The binder covered a largely helical surface of its target, an HTH cro/C1-type domain-containing protein from Gammaproteobacteria. Leucine and isoleucine side chains lay there among polar and charged residues, beside a lysine-bearing loop.

Target sequence: MITSDKQYAAAKKQLDMLTASLSSPKKDDVPAIIAKANRTQLQELVGEIRSSMQEYDDLKNSEPSDIEIHSLDDLMMTPIRYRIAAHMSVDAFGRKVGVSARQIARYEQEGYQNTNTPTLQKILKTLNIHLDGKVAE

The binder was a nanobody of 117 residues, with three binding loops, CDR1 to CDR3.

Starting sequence: QVQLQESGGGLVEAGGSLRLSCLGSGLTFSIFGMGWFRQAPGKEREFVASIFLYNGRTNYADSVKGRFTISRDNAKNTVYLQMSSLKPEDTAVYYCAGIIGVWNAVWGQGTQVTVSS

Folding the sequences together gives this model.
Amino acid sequence: MITSDKQYAAAKKQLDMLTASLSSPKKDDVPAIIAKANRTQLQELVGEIRSSMQEYDDLKNSEPSDIEIHSLDDLMMTPIRYRIAAHMSVDAFGRKVGVSARQIARYEQEGYQNTNTPTLQKILKTLNIHLDGKVAE
Amino acid sequence: QVQLQESGGGLVEAGGSLRLSCLGSGLTFSIFGMGWFRQAPGKEREFVASIFLYNGRTNYADSVKGRFTISRDNAKNTVYLQMSSLKPEDTAVYYCAGIIGVWNAVWGQGTQVTVSS
Repeated sequence: MITSDKQYAAAKKQLDMLTASLSSPKKDDVPAIIAKANRTQLQELVGEIRSSMQEYDDLKNSEPSDIEIHSLDDLMMTPIRYRIAAHMSVDAFGRKVGVSARQIARYEQEGYQNTNTPTLQKILKTLNIHLDGKVAE
Repeated sequence: QVQLQESGGGLVEAGGSLRLSCLGSGLTFSIFGMGWFRQAPGKEREFVASIFLYNGRTNYADSVKGRFTISRDNAKNTVYLQMSSLKPEDTAVYYCAGIIGVWNAVWGQGTQVTVSS
């Protein structure tokens, strides 16, 4: 997931280089059957990079109140999505939720998978996230 | 300059396991993925597995899915191919490759894997 303007710029640079590489002329370094496999894999990579960039653009053009939570995976990503949609730096977000910028950066790298439960609950409460659910039969 | 060195090949009995290593040096921003290819005698070189450097996503040929695992150790600049449930038809020279483009790759020298019945 792209979480910063720096990562977005790096992804765009990677995409530009990859696109140029897909159009480059034939060389004798690679047999034709291998070139077909390389094209398939590199085209798939293009799609993945573009999708990540589009997600970041969509968040940057949204508001925190537009964030919908439909699963545990969505919930775990919500602090990152909120920060991006609110146009907040890692430092500013850390001040908002009472966590150091260093820790926020680490949490984002780990997708909040290693954040202890009390800390996560504090963050979600500060972001005004309210959960209501029922155990189905 | 990108250079790739394979190791870990050898003779193994059917059903056995082997781990190939590919040590990369001089890896650059323009390498989009690392992969393993193999060539049996009298056959065309074929794709085995790859891993994208951008996001770590892995890809496998149908013939090795569920038996082979590609992984990387960024600290050691090394890509691995863990092979299990090996069959005689897995016998080939295995090549590590750095994927620069459709028609452009850096190749290792290859390592022989022989699976006896």

All structures and binding effects described here were computed, not measured. Residues were numbered sequentially along each chain rather than by an antibody scheme. Each mutant was made from, and compared with, the best design so far, termed the incumbent.

## Mutant 1: positions 32 and 103

With phenylalanine 32 changed to tryptophan and tryptophan 103 to leucine, affinity was predicted to fall. The binder's Phe32, in CDR1, had rested on target Gln14, Met17, Leu18, Ser21 and Leu42, and its Trp103, in CDR3, on target Lys26, Ala32 and Ala35. The mutant could not be placed reliably, so crowding at the first site and lost surface at the second were both possible.

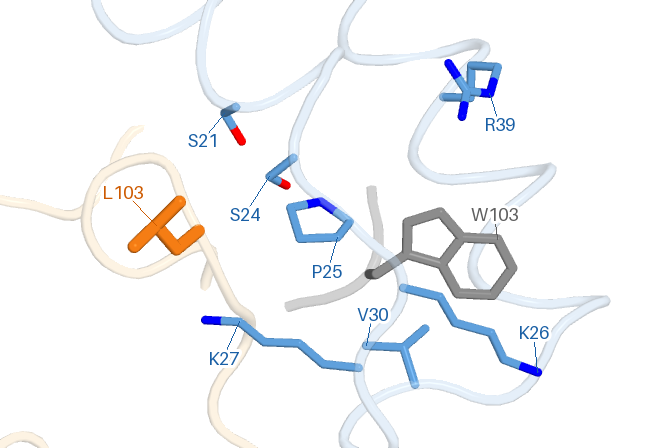
Tryptophan 103 to leucine, overlaid on the earlier pose near target Lys26 and Lys27, with the old side chain gray, the new orange and target residues blue. Here and below, any dashes link polar atoms that lie close in one sampled model; a bond that most other predictions lack is treated as absent in the text.

## Mutant 2: positions 57 and 99

The mutant combining arginine 57 to lysine with isoleucine 99 to threonine was predicted to underperform the incumbent. Arg57 of CDR2 had formed a salt bridge with target Glu48, while Ile99 of CDR3 had touched target Leu42. No dependable pose emerged. Lysine keeps the charge but offers fewer hydrogen bonds, and threonine is less hydrophobic than isoleucine; either could have mattered.

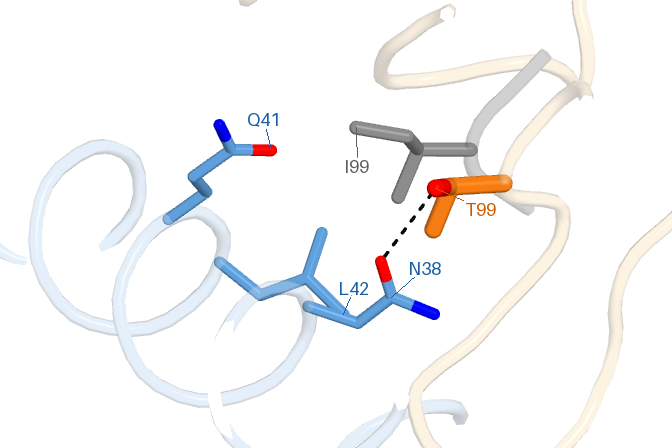
Isoleucine 99 to threonine beside target Asn38, Gln41 and Leu42.

## Mutant 3: position 52

Predicted binding after changing phenylalanine 52 to glycine was weaker. This CDR2 ring had lain against target Gln41 and Leu45. The mutant's placement was uncertain, but removing the side chain presumably left that stretch of helix uncovered and loosened the binder's loop.

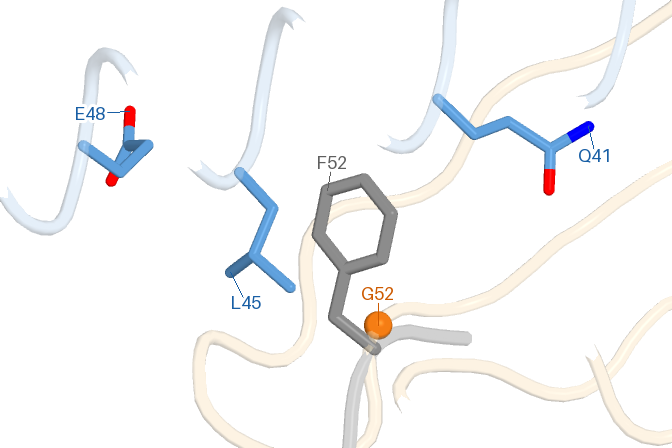
Phenylalanine 52 to glycine beside target Gln41, Leu45 and Glu48.

## Mutant 4: position 102

Should the binder carry valine 102 to arginine, its affinity was expected to drop. Val102 of CDR3 had nestled among target Leu22, Ala35 and Arg39, its backbone hydrogen-bonded to target Asn38. No trustworthy pose was found. A long, positive side chain probably suited neither the hydrophobic contacts nor the neighbouring arginine.

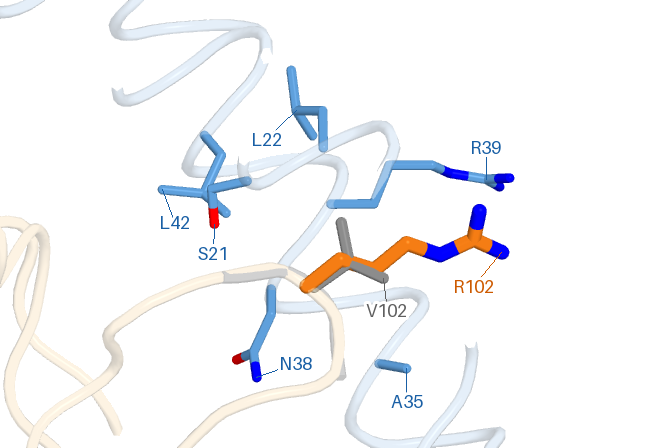
Valine 102 to arginine among target Leu22, Ala35, Asn38 and Arg39.

## Mutant 5: positions 101 and 105

Changing glycine 101 to lysine and alanine 105 to tyrosine gave a mutant modelled to bind less well than the incumbent. Within CDR3, Gly101 had grazed target Ser21, Asn38 and Leu42, and Ala105 had grazed target Val30. Either larger residue might have lacked room, although without a credible pose this remained conjecture.

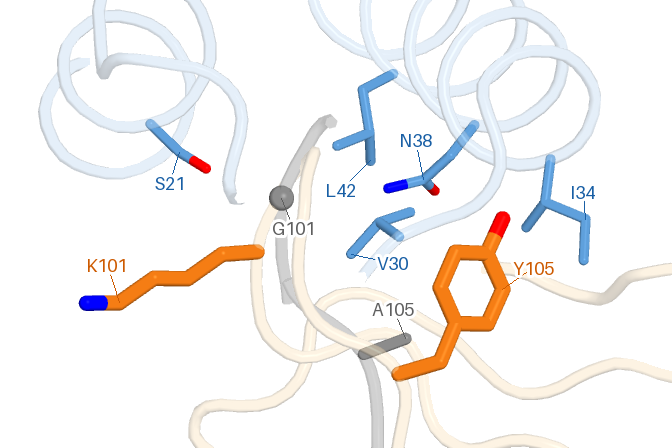
Glycine 101 to lysine and alanine 105 to tyrosine near target Ser21, Val30, Asn38 and Leu42.

## Mutant 6: position 32

Computed binding after phenylalanine 32 to leucine was about the same. Leucine kept contact with target Leu18 and Leu42 but relinquished Gln14, Met17 and Ser21. The binder's Phe29, Ile99 and Trp107 also lost contact with target Met17, Leu42 and Ile34, respectively. Covering the target's leucines was perhaps what mattered most at position 32. The substitution was not retained.

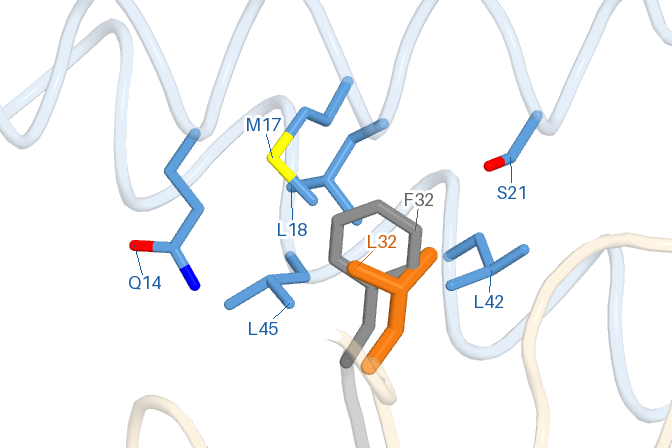
Phenylalanine 32 to leucine near target Met17, Leu18 and Leu42.

## Mutant 7: positions 103 and 104

With tryptophan 103 changed to serine and asparagine 104 to tryptophan, predicted affinity fell. Serine removed the ring that had met target Lys26, Ala32 and Ala35, while tryptophan added bulk where Asn104 had only brushed target Lys27, Asp29 and Val30. The pose was unresolved, and the two effects could not be separated.

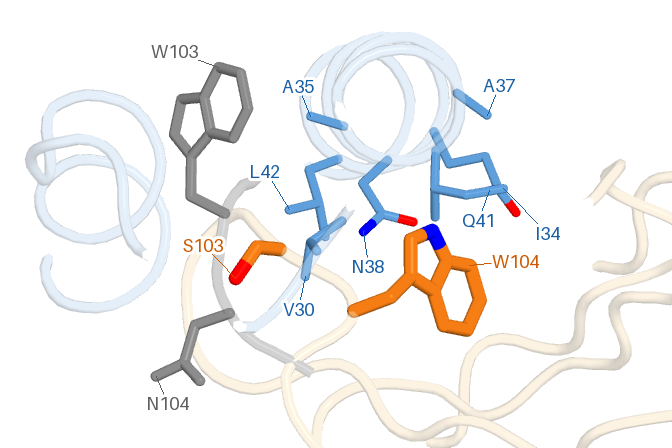
Tryptophan 103 to serine and asparagine 104 to tryptophan, overlaid on the earlier pose near target Val30, Ile34 and Ala35.

## Mutant 8: position 54

The tyrosine 54 to phenylalanine mutant was predicted to outperform the incumbent. The CDR2 ring retained target Leu45 and Ile49 and now also reached Ala11 and Ser52. Elsewhere, the binder's Glu44 gained contact with target Ile33. Losing the hydroxyl probably let the ring settle into a mostly nonpolar patch without burying a polar group. This mutant became the incumbent.

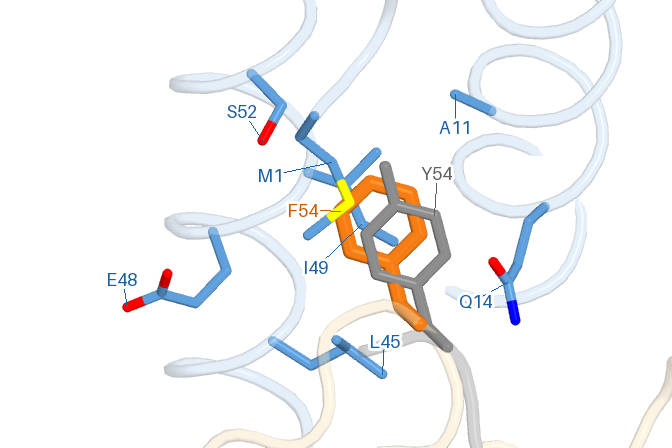
Tyrosine 54 to phenylalanine among target Ala11, Leu45, Ile49 and Ser52.

## Mutant 9: position 52

Modelled binding after phenylalanine 52 to isoleucine was far weaker. In the incumbent, the ring spanned target Gln41, Glu44, Leu45 and Glu48; the mutant had no reliable pose. Together with the glycine result, this suggested that the site needed a broad, flat side chain, and that hydrophobicity alone was insufficient.

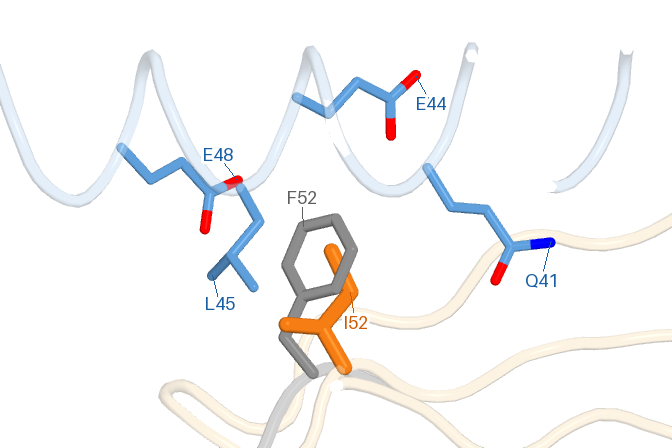
Phenylalanine 52 to isoleucine against target Gln41, Glu44, Leu45 and Glu48.

## Mutant 10: position 59

Should the binder carry asparagine 59 to histidine, its affinity was predicted to rise. Asn59 of CDR2 had hydrogen-bonded to target Gln41. Histidine still touched that residue but bonded instead to target Glu44, plausibly a better partner because of its charge. The binder's Trp107 gained a hydrogen bond to the backbone of target Asp29, while its Gly101 lost a backbone bond to target Asn38 and its Glu44 left target Ile33. His59 was carried forward.

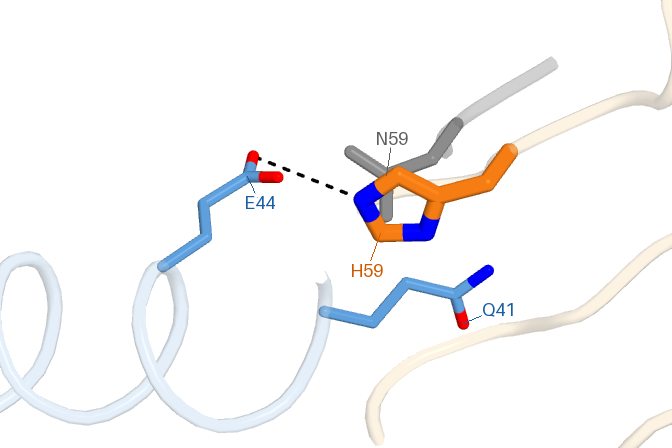
Asparagine 59 to histidine beside target Gln41 and Glu44.

## Mutant 11: positions 102 and 104

The mutant pairing valine 102 to phenylalanine with asparagine 104 to serine fell far below the incumbent in predicted binding. Phe102 kept target Leu22 and Arg39 and added Leu18, Ser21, Leu42, Gln43 and Val46, but left Ala35, and its backbone bond moved from Asn38 to Ser21. Ser104 merely skimmed target Asn38. Meanwhile, the binder's Phe32 lost target Leu42 and Leu45. The larger ring may have gained contacts by displacing better ones, although its effect was not isolated.

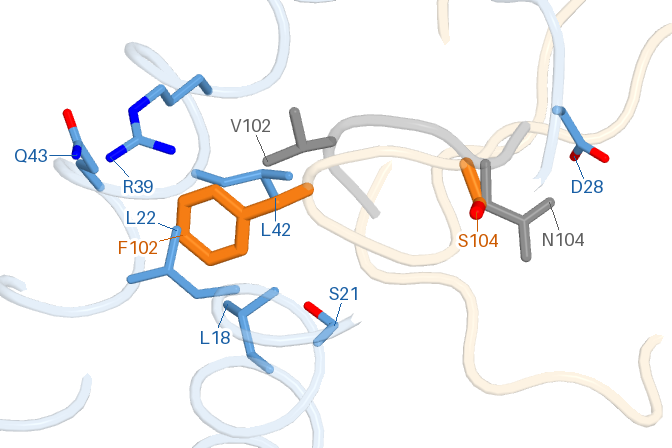
Valine 102 to phenylalanine and asparagine 104 to serine, with target Leu18, Leu22, Arg39 and Leu42.

## Mutant 12: position 103

Expected binding after tryptophan 103 to tyrosine was essentially unchanged. Tyrosine held target Lys26, Lys27 and Ala35 while giving up Pro25 and Ala32. A smaller aromatic ring apparently sufficed against this loop, but the incumbent kept its tryptophan.

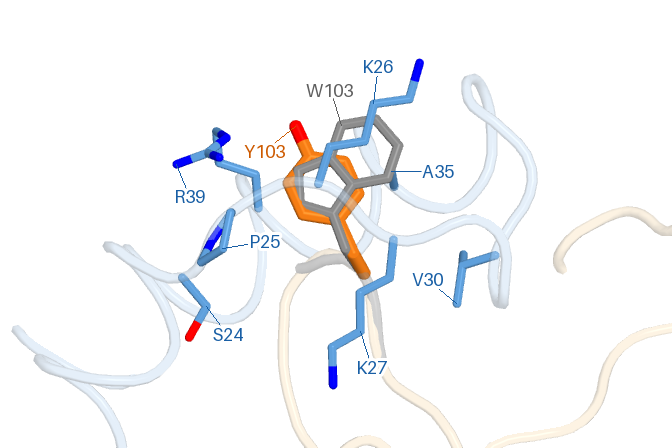
Tryptophan 103 to tyrosine near target Pro25, Lys26, Lys27 and Ala35.

## Mutant 13: positions 33 and 105

With glycine 33 changed to isoleucine and alanine 105 to valine, computed affinity rose. Gly33 of CDR1 had made no persistent contact, whereas isoleucine reached target Gln41 and Leu42. Val105 remained peripheral, brushing target Val30 and Asn38. The binder's Trp103 gained target Val30, and its Phe29 lost target Lys13, Gln14 and Met17. Filling a gap over the helix was a plausible explanation, but neither substitution was tested alone. Both entered the incumbent.

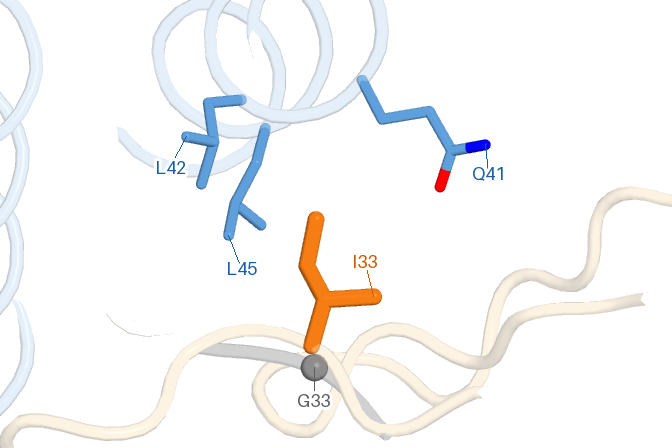
Glycine 33 to isoleucine beside target Gln41, Leu42 and Leu45.

## Mutant 14: position 103

The tryptophan 103 to phenylalanine mutant was predicted to roughly match the incumbent. Phenylalanine retained target Lys26 and Ala35 but not Pro25, Lys27 or Val30, and the binder's Val102 lost target Leu22. As with tyrosine, the indole's extra reach seemed dispensable. The incumbent stood.

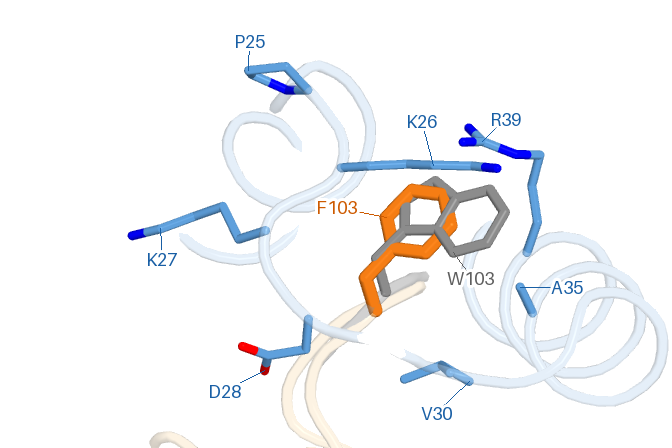
Tryptophan 103 to phenylalanine near target Lys26, Val30 and Ala35.

## Mutant 15: position 102

Predicted binding after valine 102 to glycine was much weaker. Packing against target Leu22, Ala35 and Arg39 vanished, and the backbone bond shifted from target Asn38 to Ser21. The binder's Ile100 lost its own bond to Ser21, while its Phe32 and His59 left target Leu42 and Gln41, respectively. Valine probably both filled a hollow and held CDR3 in register.

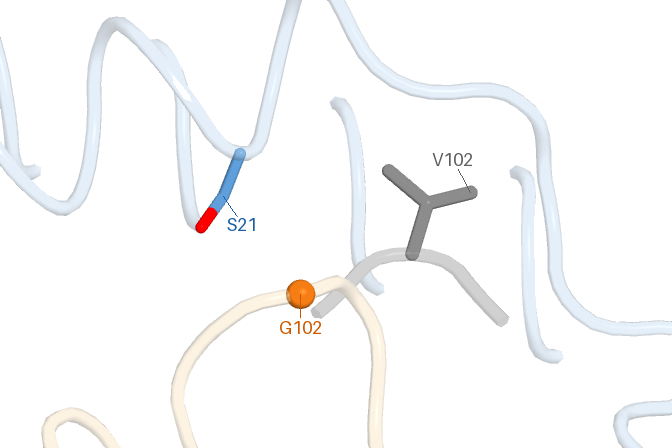
Valine 102 to glycine near target Ser21, with the old binder overlaid on the new pose.

## The resulting design

The best design was mutant 13, which carried glycine 33 to isoleucine, tyrosine 54 to phenylalanine, asparagine 59 to histidine and alanine 105 to valine. It was predicted to bind far better than the starting nanobody, through a confidently modelled interface.

Final sequence: QVQLQESGGGLVEAGGSLRLSCLGSGLTFSIFIMGWFRQAPGKEREFVASIFLFNGRTHYADSVKGRFTISRDNAKNTVYLQMSSLKPEDTAVYYCAGIIGVWNVVWGQGTQVTVSS

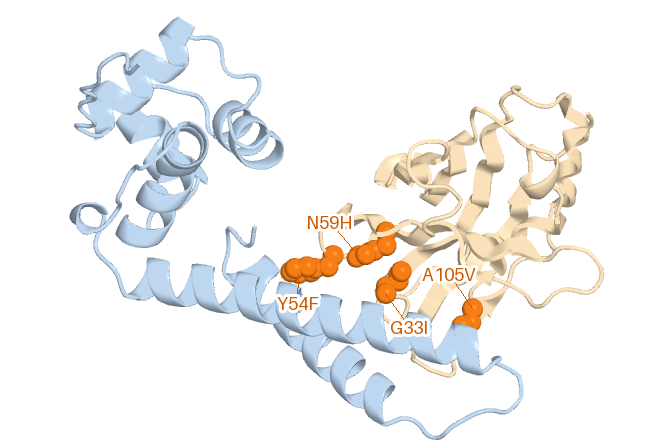
The final complex, with the target pale blue, the binder pale orange and the substituted side chains as orange spheres.

The predictions favored a binder that covered the target helix from Asn38 to Ser52. Binder position 52 preferred a flat ring, and position 54 phenylalanine over tyrosine. Polar partners flanked them: His59 for target Glu44, Asn55 and Arg57 for target Glu48, and Ser50 for target Gln41. Hydrophobic side chains at binder positions 32, 33 and 99 surrounded target Leu42, with Ile33 favored only in combination with Val105. Framework residues Phe37, Arg45 and Trp107 covered target Ile34, though these were never varied.

In CDR3, the predictions favored compact, hydrophobic valine at position 102, whereas position 103 accepted tryptophan, tyrosine or phenylalanine. They argued against glycine or isoleucine at 52 and glycine or arginine at 102. Less certainly, since these came in pairs, they also disfavored lysine at 57, threonine at 99, a nonaromatic residue at 103, and large side chains at 101, 102, 104 and 105, as well as tryptophan at 32.